# A nanobody interface with a HicB-like antitoxin

The target is a Bacteroidales protein containing a HicB-like antitoxin domain.

Target sequence: MGTISIIIERADDGTYGAYAENVPGIYGMGRTAAEVKQSIRDAIDTVKESLDTPPPAVLLGDYELAFHYATAEIYS

Starting nanobody, numbered sequentially along the chain: QLQLVESGGGLVQAGGSMRLSCAASGTIDIISWGWHRQAPGKQRELVAKIYGTNTLYDDSVKGRFTISRDNTKNTVYLQMNSLKVEDTAVYYCAASEPRPFARPYWGQGTQVTVSS

Co-folded model of the target and the binder:
């Protein structure tokens, strides 16, 4: 079972961005942390379903997502 | 080290369409593009953003504006349809490096004026 490490950070414009640290090309974005997590799941599905490029090997087996927030600015 | 140049602004009648372009010069890979706008007396606000393959739009422009990019030209576009007088603003493009959470580079702005 592999682990895909996802880094989430809030951008200066108030949106959240995310990327997979150990899987190139996996990105997510949203207005909330929950939306960005779903965006990441959708991005993974898109990569796995691509007809143009085979998915990275980690996505072909069993894996889990681990979400980590980047170094925080102070938020309410 | 990165310069952004917006183009395509101008005067348009309400209901019309306009396409903005923003070209980046430099050697930096860009993962995030955004369009922001600032109306007179207001704060600059996000209009549309690309991050990787994801797009996000302000609710006021959904269904009317489309952000897109051409990586071979290091260029981002904003297609604006069904324009309204309230869309009148200076539009700025923004771009960020692949390093997540880098501060964006900003363009000089291009005026969009929508007349009734």

All structures and binding effects described here are inferred by computation, not measured.

## CDR2 and its neighbouring loops

The first mutant combines Asn54Asp in the binder's CDR2 with Pro104Ser in CDR3. Asn54 hydrogen-bonds to the target's Ser39 and Tyr27 backbone and rests against Gly28 and Met29, while Pro104 only grazes target Asp12. Put simply, the pair is predicted to make the binder stick less tightly. No reliable pose emerges. Aspartate cannot donate hydrogen bonds as the amide does, which may matter, but the two effects cannot be separated.

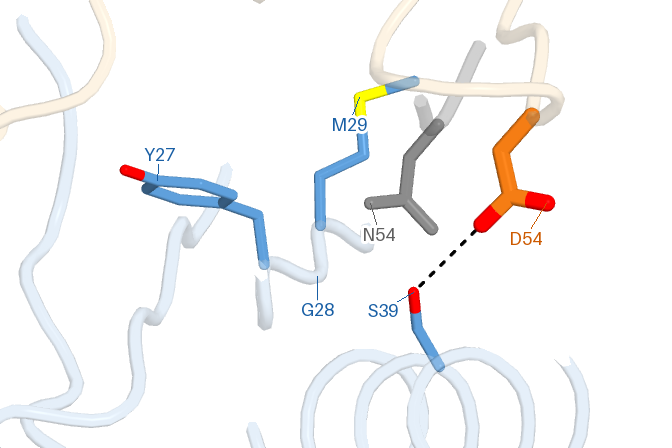
Asn54Asp beside target Tyr27, Gly28, Met29 and Ser39, with the old side chain gray, the new one orange and target residues blue. Here and below, any dashes link polar atoms that lie close in one sampled model; only those that persist from model to model count as bonds in the text.

Gly52Tyr adds a ring where the starting binder scarcely reaches target Tyr27. The mutant's predicted affinity is about the same. The new tyrosine lies against Tyr27, apparently for little net gain, and the starting design remains the best so far.

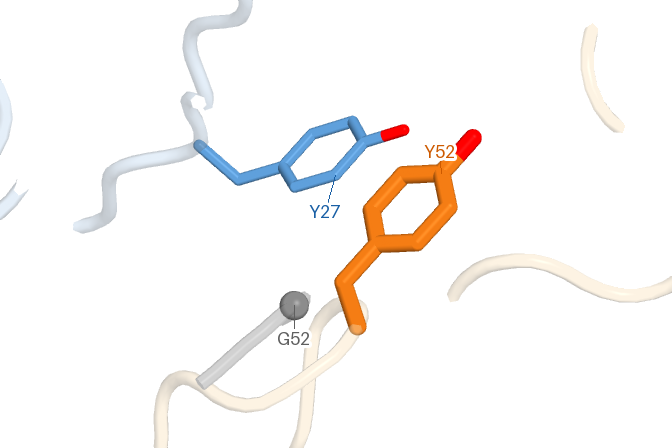
Gly52Tyr beside target Tyr27.

Tyr51Phe comes with Phe101His. Tyr51 covers target Gly17, Ala18, Tyr27, Gly28 and Met29, and Phe101 touches target Ala70. With these mutations, the interaction is expected to be disfavoured. The mutant cannot be placed with confidence, and the cause could be the missing hydroxyl at 51, the more polar ring at 101, or both.

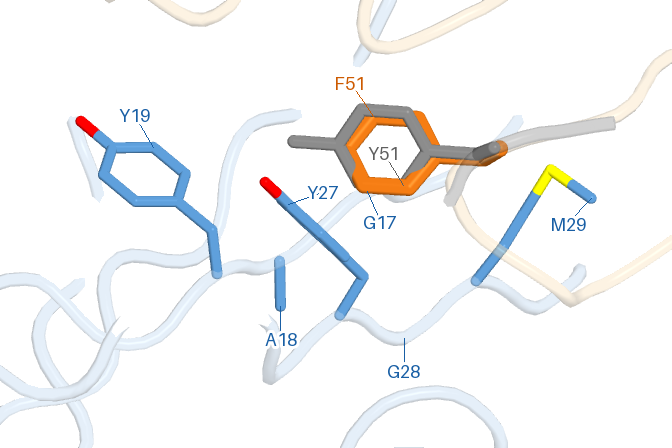
Tyr51Phe among target Gly17, Ala18, Tyr19, Tyr27, Gly28 and Met29.

## The CDR3 backbone

Pro98Ala replaces a binder proline that has no steady contact with the target. In the prediction, this mutant binds far more strongly than the start, and it becomes the best design so far. Ala98 meets target Tyr27, binder Leu46 reaches target Asp13, and binder Arg99 settles against target Tyr19. Binder Phe101 leaves target Ala70 for Ala11. Such widespread changes suggest that removing the proline's backbone constraint lets CDR3 seat itself differently.

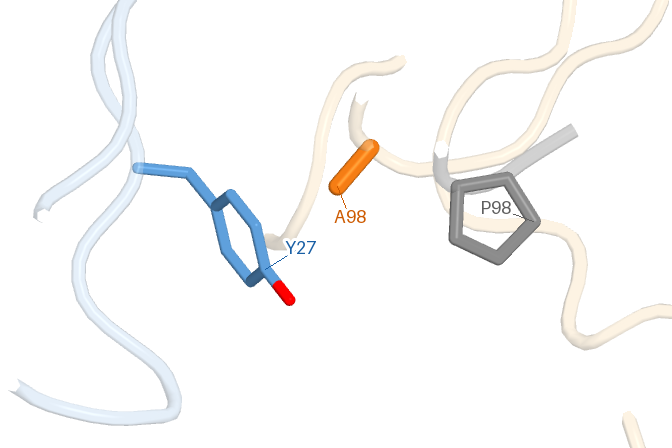
Pro98Ala beside target Tyr27.

Ala102Pro alters the same loop, where alanine rests on target Ala11. The mutation is predicted to make the binder stick far less tightly. Pro102 only brushes target Asp12, binder Arg99 leaves target Tyr19, and binder Phe101 loses its backbone hydrogen bond to target Glu9 and its contact with Tyr16. Proline restricts backbone angles and lacks an amide hydrogen, so it probably disturbs the loop's fit along this target strand.

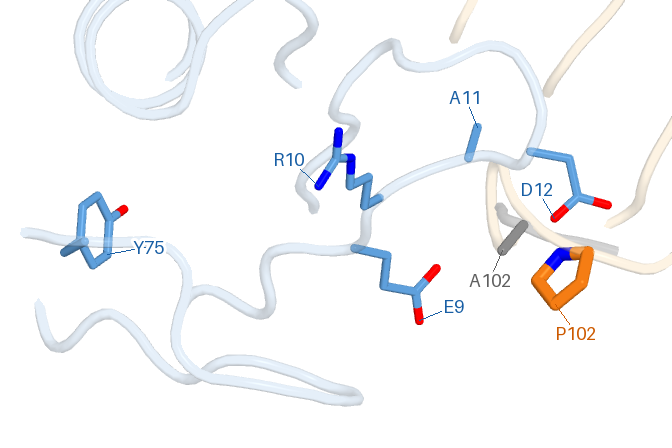
Ala102Pro near target Glu9, Arg10, Ala11 and Asp12.

## Along the target from Tyr27 to Arg31

Ile31Trp in CDR1 is paired with Leu56His in CDR2. Ile31 touches target Tyr27, and Leu56 lies across target Thr15, Met29, Gly30 and Arg31. Computed affinity falls sharply relative to the best design so far. There is no dependable pose to explain why, though either aromatic ring might fit poorly where an aliphatic side chain sat.

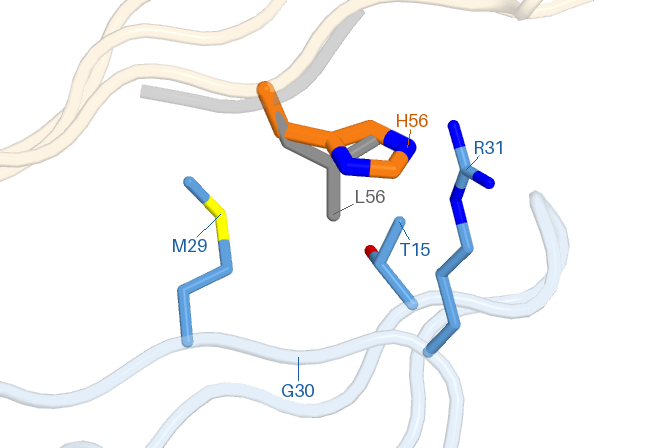
Leu56His, laid onto the earlier design's pose, with target Thr15, Met29, Gly30 and Arg31.

Asn54Leu with Leu56Tyr changes that same leucine and removes the amide that bonds to target Tyr27 and Ser39. In this mutant, the interaction is expected to be strongly disfavoured. Leu54 still touches target Gly28 and Met29 but makes no hydrogen bonds, and Tyr56 retains only target Arg31. That arginine loses its hydrogen bond to the binder's Tyr57 backbone and its salt bridge to binder Asp59, while binder Tyr51 slips off target Ala18. Lost polar pairing at both sites plausibly contributes.

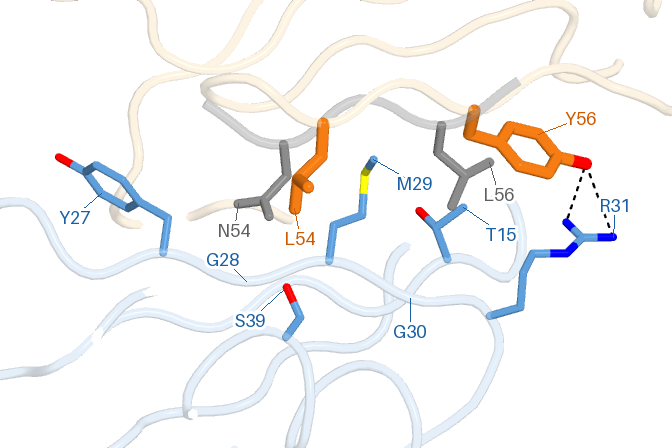
Asn54Leu and Leu56Tyr with target Thr15, Tyr27 to Arg31, and Ser39.

Thr55Ile and Leu56Ile change neighbours: Thr55 hardly touches target Met29, whereas Leu56 spans target Thr15 and Met29 to Arg31. The modelled mutant seems to bind more strongly than the best design so far, and both mutations are carried forward. Ile55 remains marginal, and Ile56 keeps the leucine's contacts except Thr15, so contacts do not explain the gain. Isoleucine's preference for extended backbones may help, but neither mutation can be credited alone.

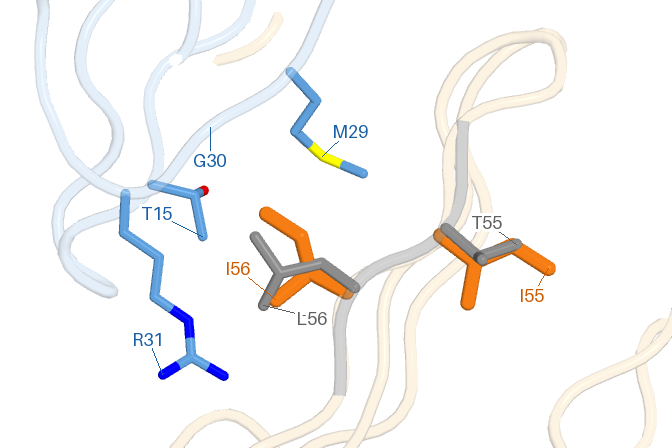
Thr55Ile and Leu56Ile with target Thr15, Met29, Gly30 and Arg31.

## Around target Tyr19 and Glu9

Arg99Leu removes a binder side chain that lies against target Tyr19 and hydrogen-bonds to it. Put simply, the binder is predicted to stick much as before, and arginine stays. Leu99 contacts target Glu9, Tyr19 and Tyr75, and binder Ala98 now also reaches Tyr19. Added packing may offset the lost hydrogen bond.

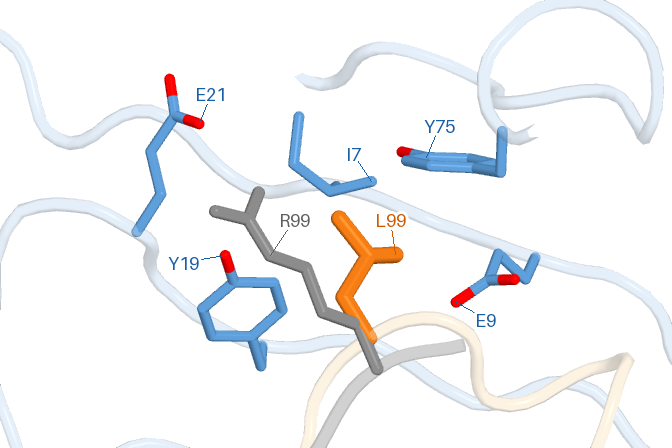
Arg99Leu among target Ile7, Glu9, Tyr19, Glu21 and Tyr75.

Asn54Phe and Arg99Tyr put rings in place of the amide bonded to target Tyr27 and Ser39 and the arginine bonded to target Tyr19. The mutant's predicted affinity decreases. Phe54 touches target Tyr27 to Met29, Ser39 and Ala43, while Tyr99 touches target Ile7, Glu9 and Tyr19. Broader packing apparently fails to repay the missing hydrogen bonds, although each position's share is unknown.

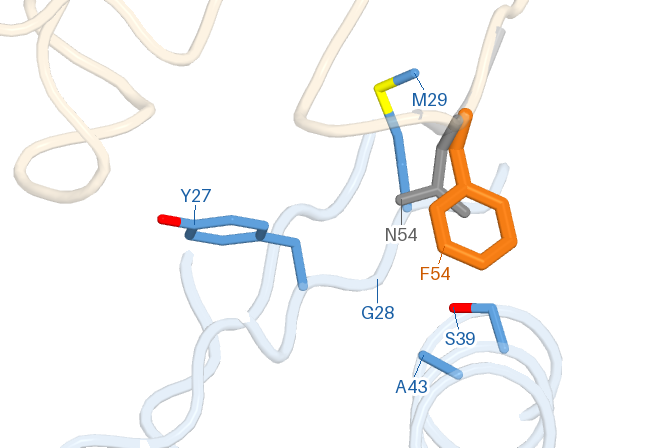
Asn54Phe with target Tyr27, Gly28, Met29, Ser39 and Ala43.

Ile31Thr and Ala102Gly both trim the binder. Ile31 leans on target Tyr27, while Ala102 touches target Ala11 and bonds through its backbone to Glu9. With this pair, the interaction is expected to be disfavoured. Thr31 keeps its contact, but Gly102 only skims its partners. Binder Tyr51 also loses target Ala18, and binder Arg99 its hydrogen bond to target Tyr19. A looser CDR3 lacking the alanine methyl could be responsible, as could greater polarity at 31.

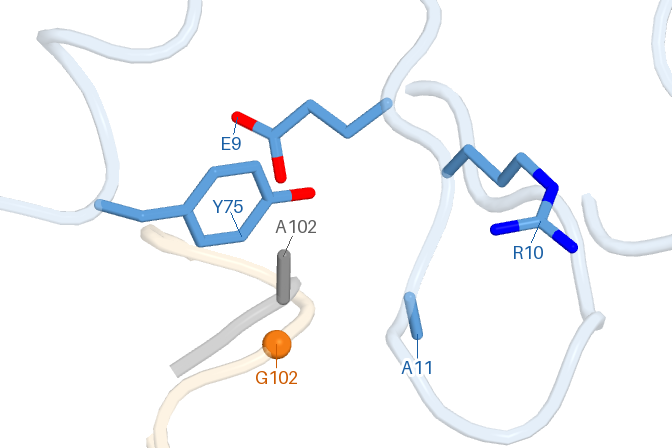
Ala102Gly near target Glu9, Arg10, Ala11 and Tyr75.

## The target sheet at Gly17 and Met29

Tyr51Arg replaces the binder ring lying over target Gly17, Ala18, Tyr27 and Met29. The modelled mutant binds far less strongly than the best design so far. Arg51 keeps Gly17 and Met29 and hydrogen-bonds to the target backbone at Ala18 and Gly28, but leaves Tyr27. Despite new contacts elsewhere, binder Asn54 loses target Tyr27 and Gly28, and binder Leu46 loses target Asp13. The small residues of this sheet probably form a shallow platform that suits a flat ring better than a flexible, charged chain.

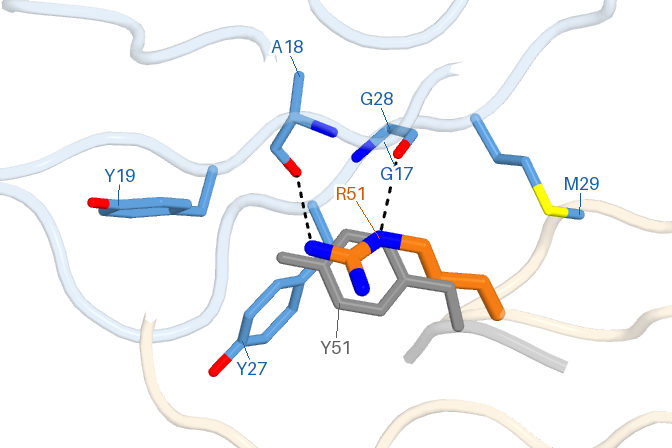
Tyr51Arg over target Gly17 to Tyr19 and Tyr27 to Met29.

Tyr51Ile removes the ring from that same platform, while Ile56Leu restores leucine beside target Met29, Gly30 and Arg31. Together they are predicted to make the binder stick far less tightly. Ile51 reaches only target Tyr27 and Met29, and Leu56 misses Gly30. Binder Asn54 and Phe101 lose target Gly28 and Met29, respectively. Isoleucine probably cannot cover the surface as tyrosine does, though the reversion may also cost something.

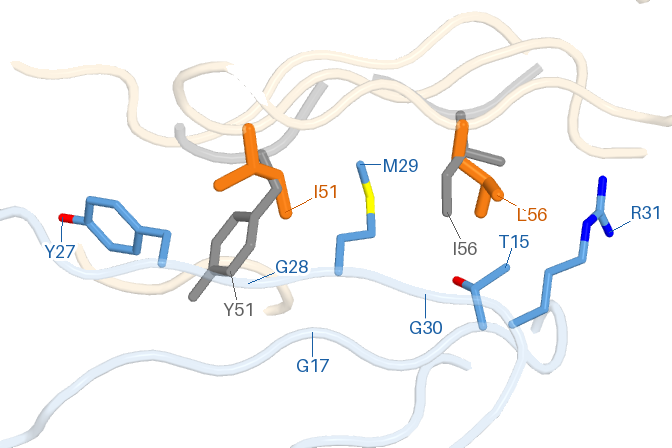
Tyr51Ile and Ile56Leu with target Thr15, Gly17 and Tyr27 to Arg31.

Ile50Trp enlarges a binder residue with only a glancing contact to target Met29. Computed affinity decreases. Tryptophan engages Met29 no better, and binder Lys49 gains packing against target Thr15. These contacts do not explain the loss; the bulk may strain the nanobody itself.

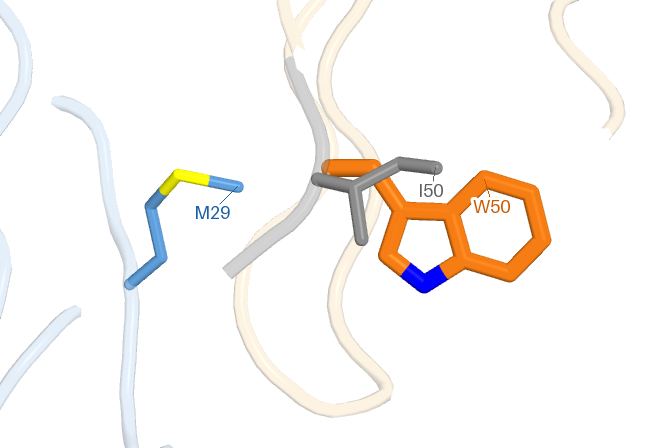
Ile50Trp near target Met29.

Tyr51Glu is combined with Phe101Met. Tyr51 occupies its platform, and Phe101 by now touches target Glu9, Ala11, Thr15, Tyr16, Gly17 and Met29, with a backbone hydrogen bond to Glu9. Under these mutations, the interaction is expected to be strongly disfavoured. No trustworthy pose results. Removing both rings and bringing a charge to a largely nonpolar patch is a plausible cause.

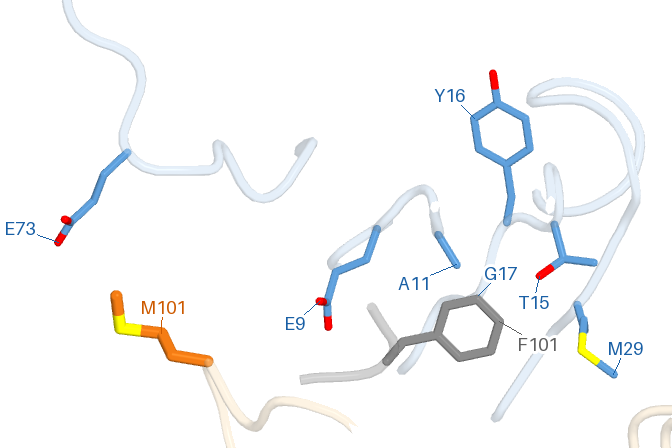
Phe101Met, laid onto the earlier design's pose, with target Glu9, Ala11, Thr15 to Gly17, and Met29.

## Contacts flanking the aromatic rings

Ala98Leu lengthens the binder side chain that meets target Tyr27. In the prediction, the mutant binds less strongly than the best design so far. Leu98 touches both Tyr19 and Tyr27 of the target, yet alanine outranks it as it does proline. The position seems to suit a small residue that leaves the backbone unconstrained.

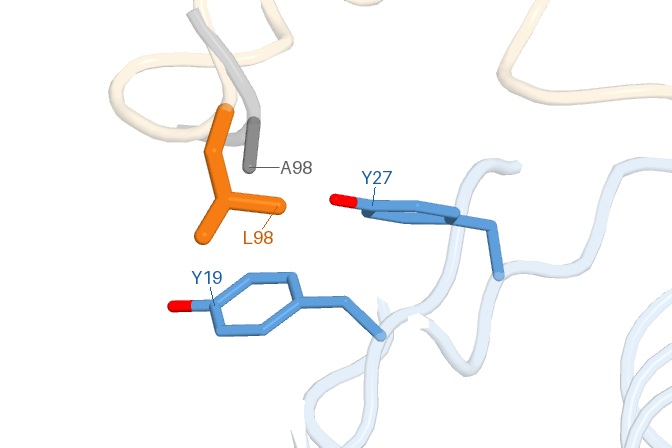
Ala98Leu beside target Tyr19 and Tyr27.

Lys49Tyr replaces a binder lysine that forms a salt bridge with target Asp13, hydrogen-bonds to Thr15 and lies against Met29. Put simply, the binder is predicted to stick far less tightly. It adopts a different pose, with Tyr49 bonding to the target's Gly25 backbone and touching Tyr27, Ala43 and Thr46. The lysine's charge pairing probably helps to fix the binder's orientation.

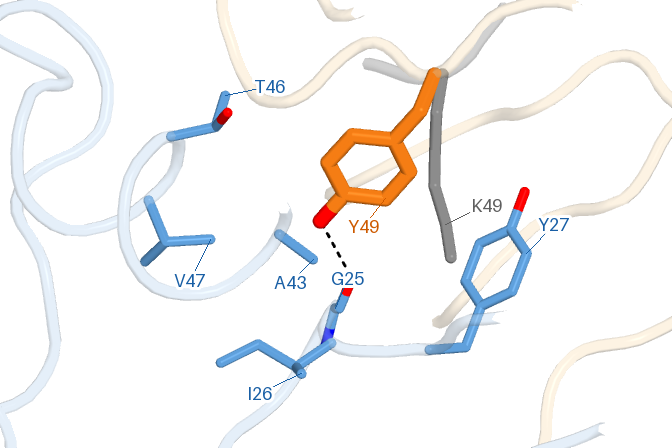
Lys49Tyr, with the old binder laid onto the new pose, near target Gly25, Tyr27, Ala43 and Thr46.

Pro100Ser changes a CDR3 residue that just brushes target Glu9. Predicted affinity increases, and the mutation is kept. Serine is equally peripheral, but binder Arg99 trades its hydrogen bond to target Tyr19 for one to the Glu21 backbone, and binder Ala102 loses its backbone bond to target Glu9. Direct contact does not explain the gain, which may come from a more relaxed loop.

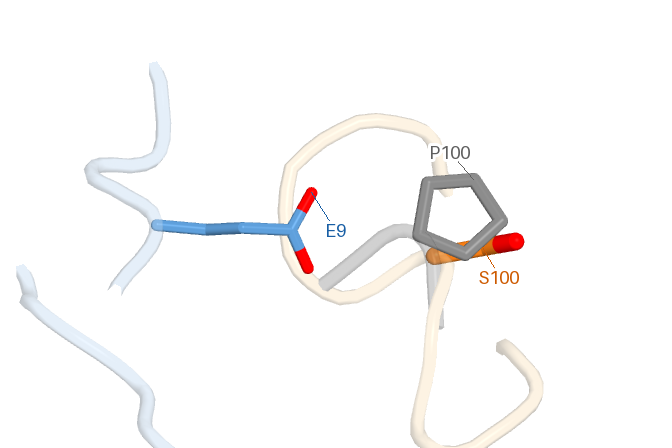
Pro100Ser beside target Glu9.

## The interface as a whole

The best design overall carries Thr55Ile, Leu56Ile, Pro98Ala and Pro100Ser. Its interface is modelled with confidence, and it is predicted to bind far more strongly than the start.

Final sequence: QLQLVESGGGLVQAGGSMRLSCAASGTIDIISWGWHRQAPGKQRELVAKIYGTNIIYDDSVKGRFTISRDNTKNTVYLQMNSLKVEDTAVYYCAASEARSFARPYWGQGTQVTVSS

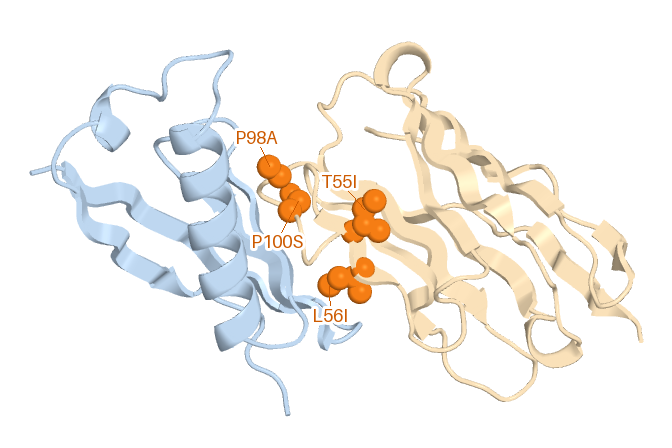
The final complex, with the target pale blue, the binder pale orange and side chains that differ from the start as orange spheres.

The predictions favour aromatic rings on the target's sheet: binder Tyr51 over target Gly17, Ala18 and Tyr27 to Met29, and binder Phe101 among target Glu9, Ala11 and Thr15 to Gly17. Around them, they favour binder Lys49 paired with target Asp13, the amide of binder Asn54 bonded to target Tyr27 and Ser39, and aliphatic side chains at binder positions 31 and 56, with isoleucine at 55 alongside. The evidence for 31, 54, 55, 56 and 101 comes only from paired mutations.

In CDR3, the predictions favour alanine at 98 and 102 and serine at 100, while 99 accepts arginine or leucine. They argue against proline at 98, 100 or 102, extra bulk at 50 or 98, replacing Tyr51, and exchanging the polar groups at 49 and 54 for larger hydrophobic surfaces.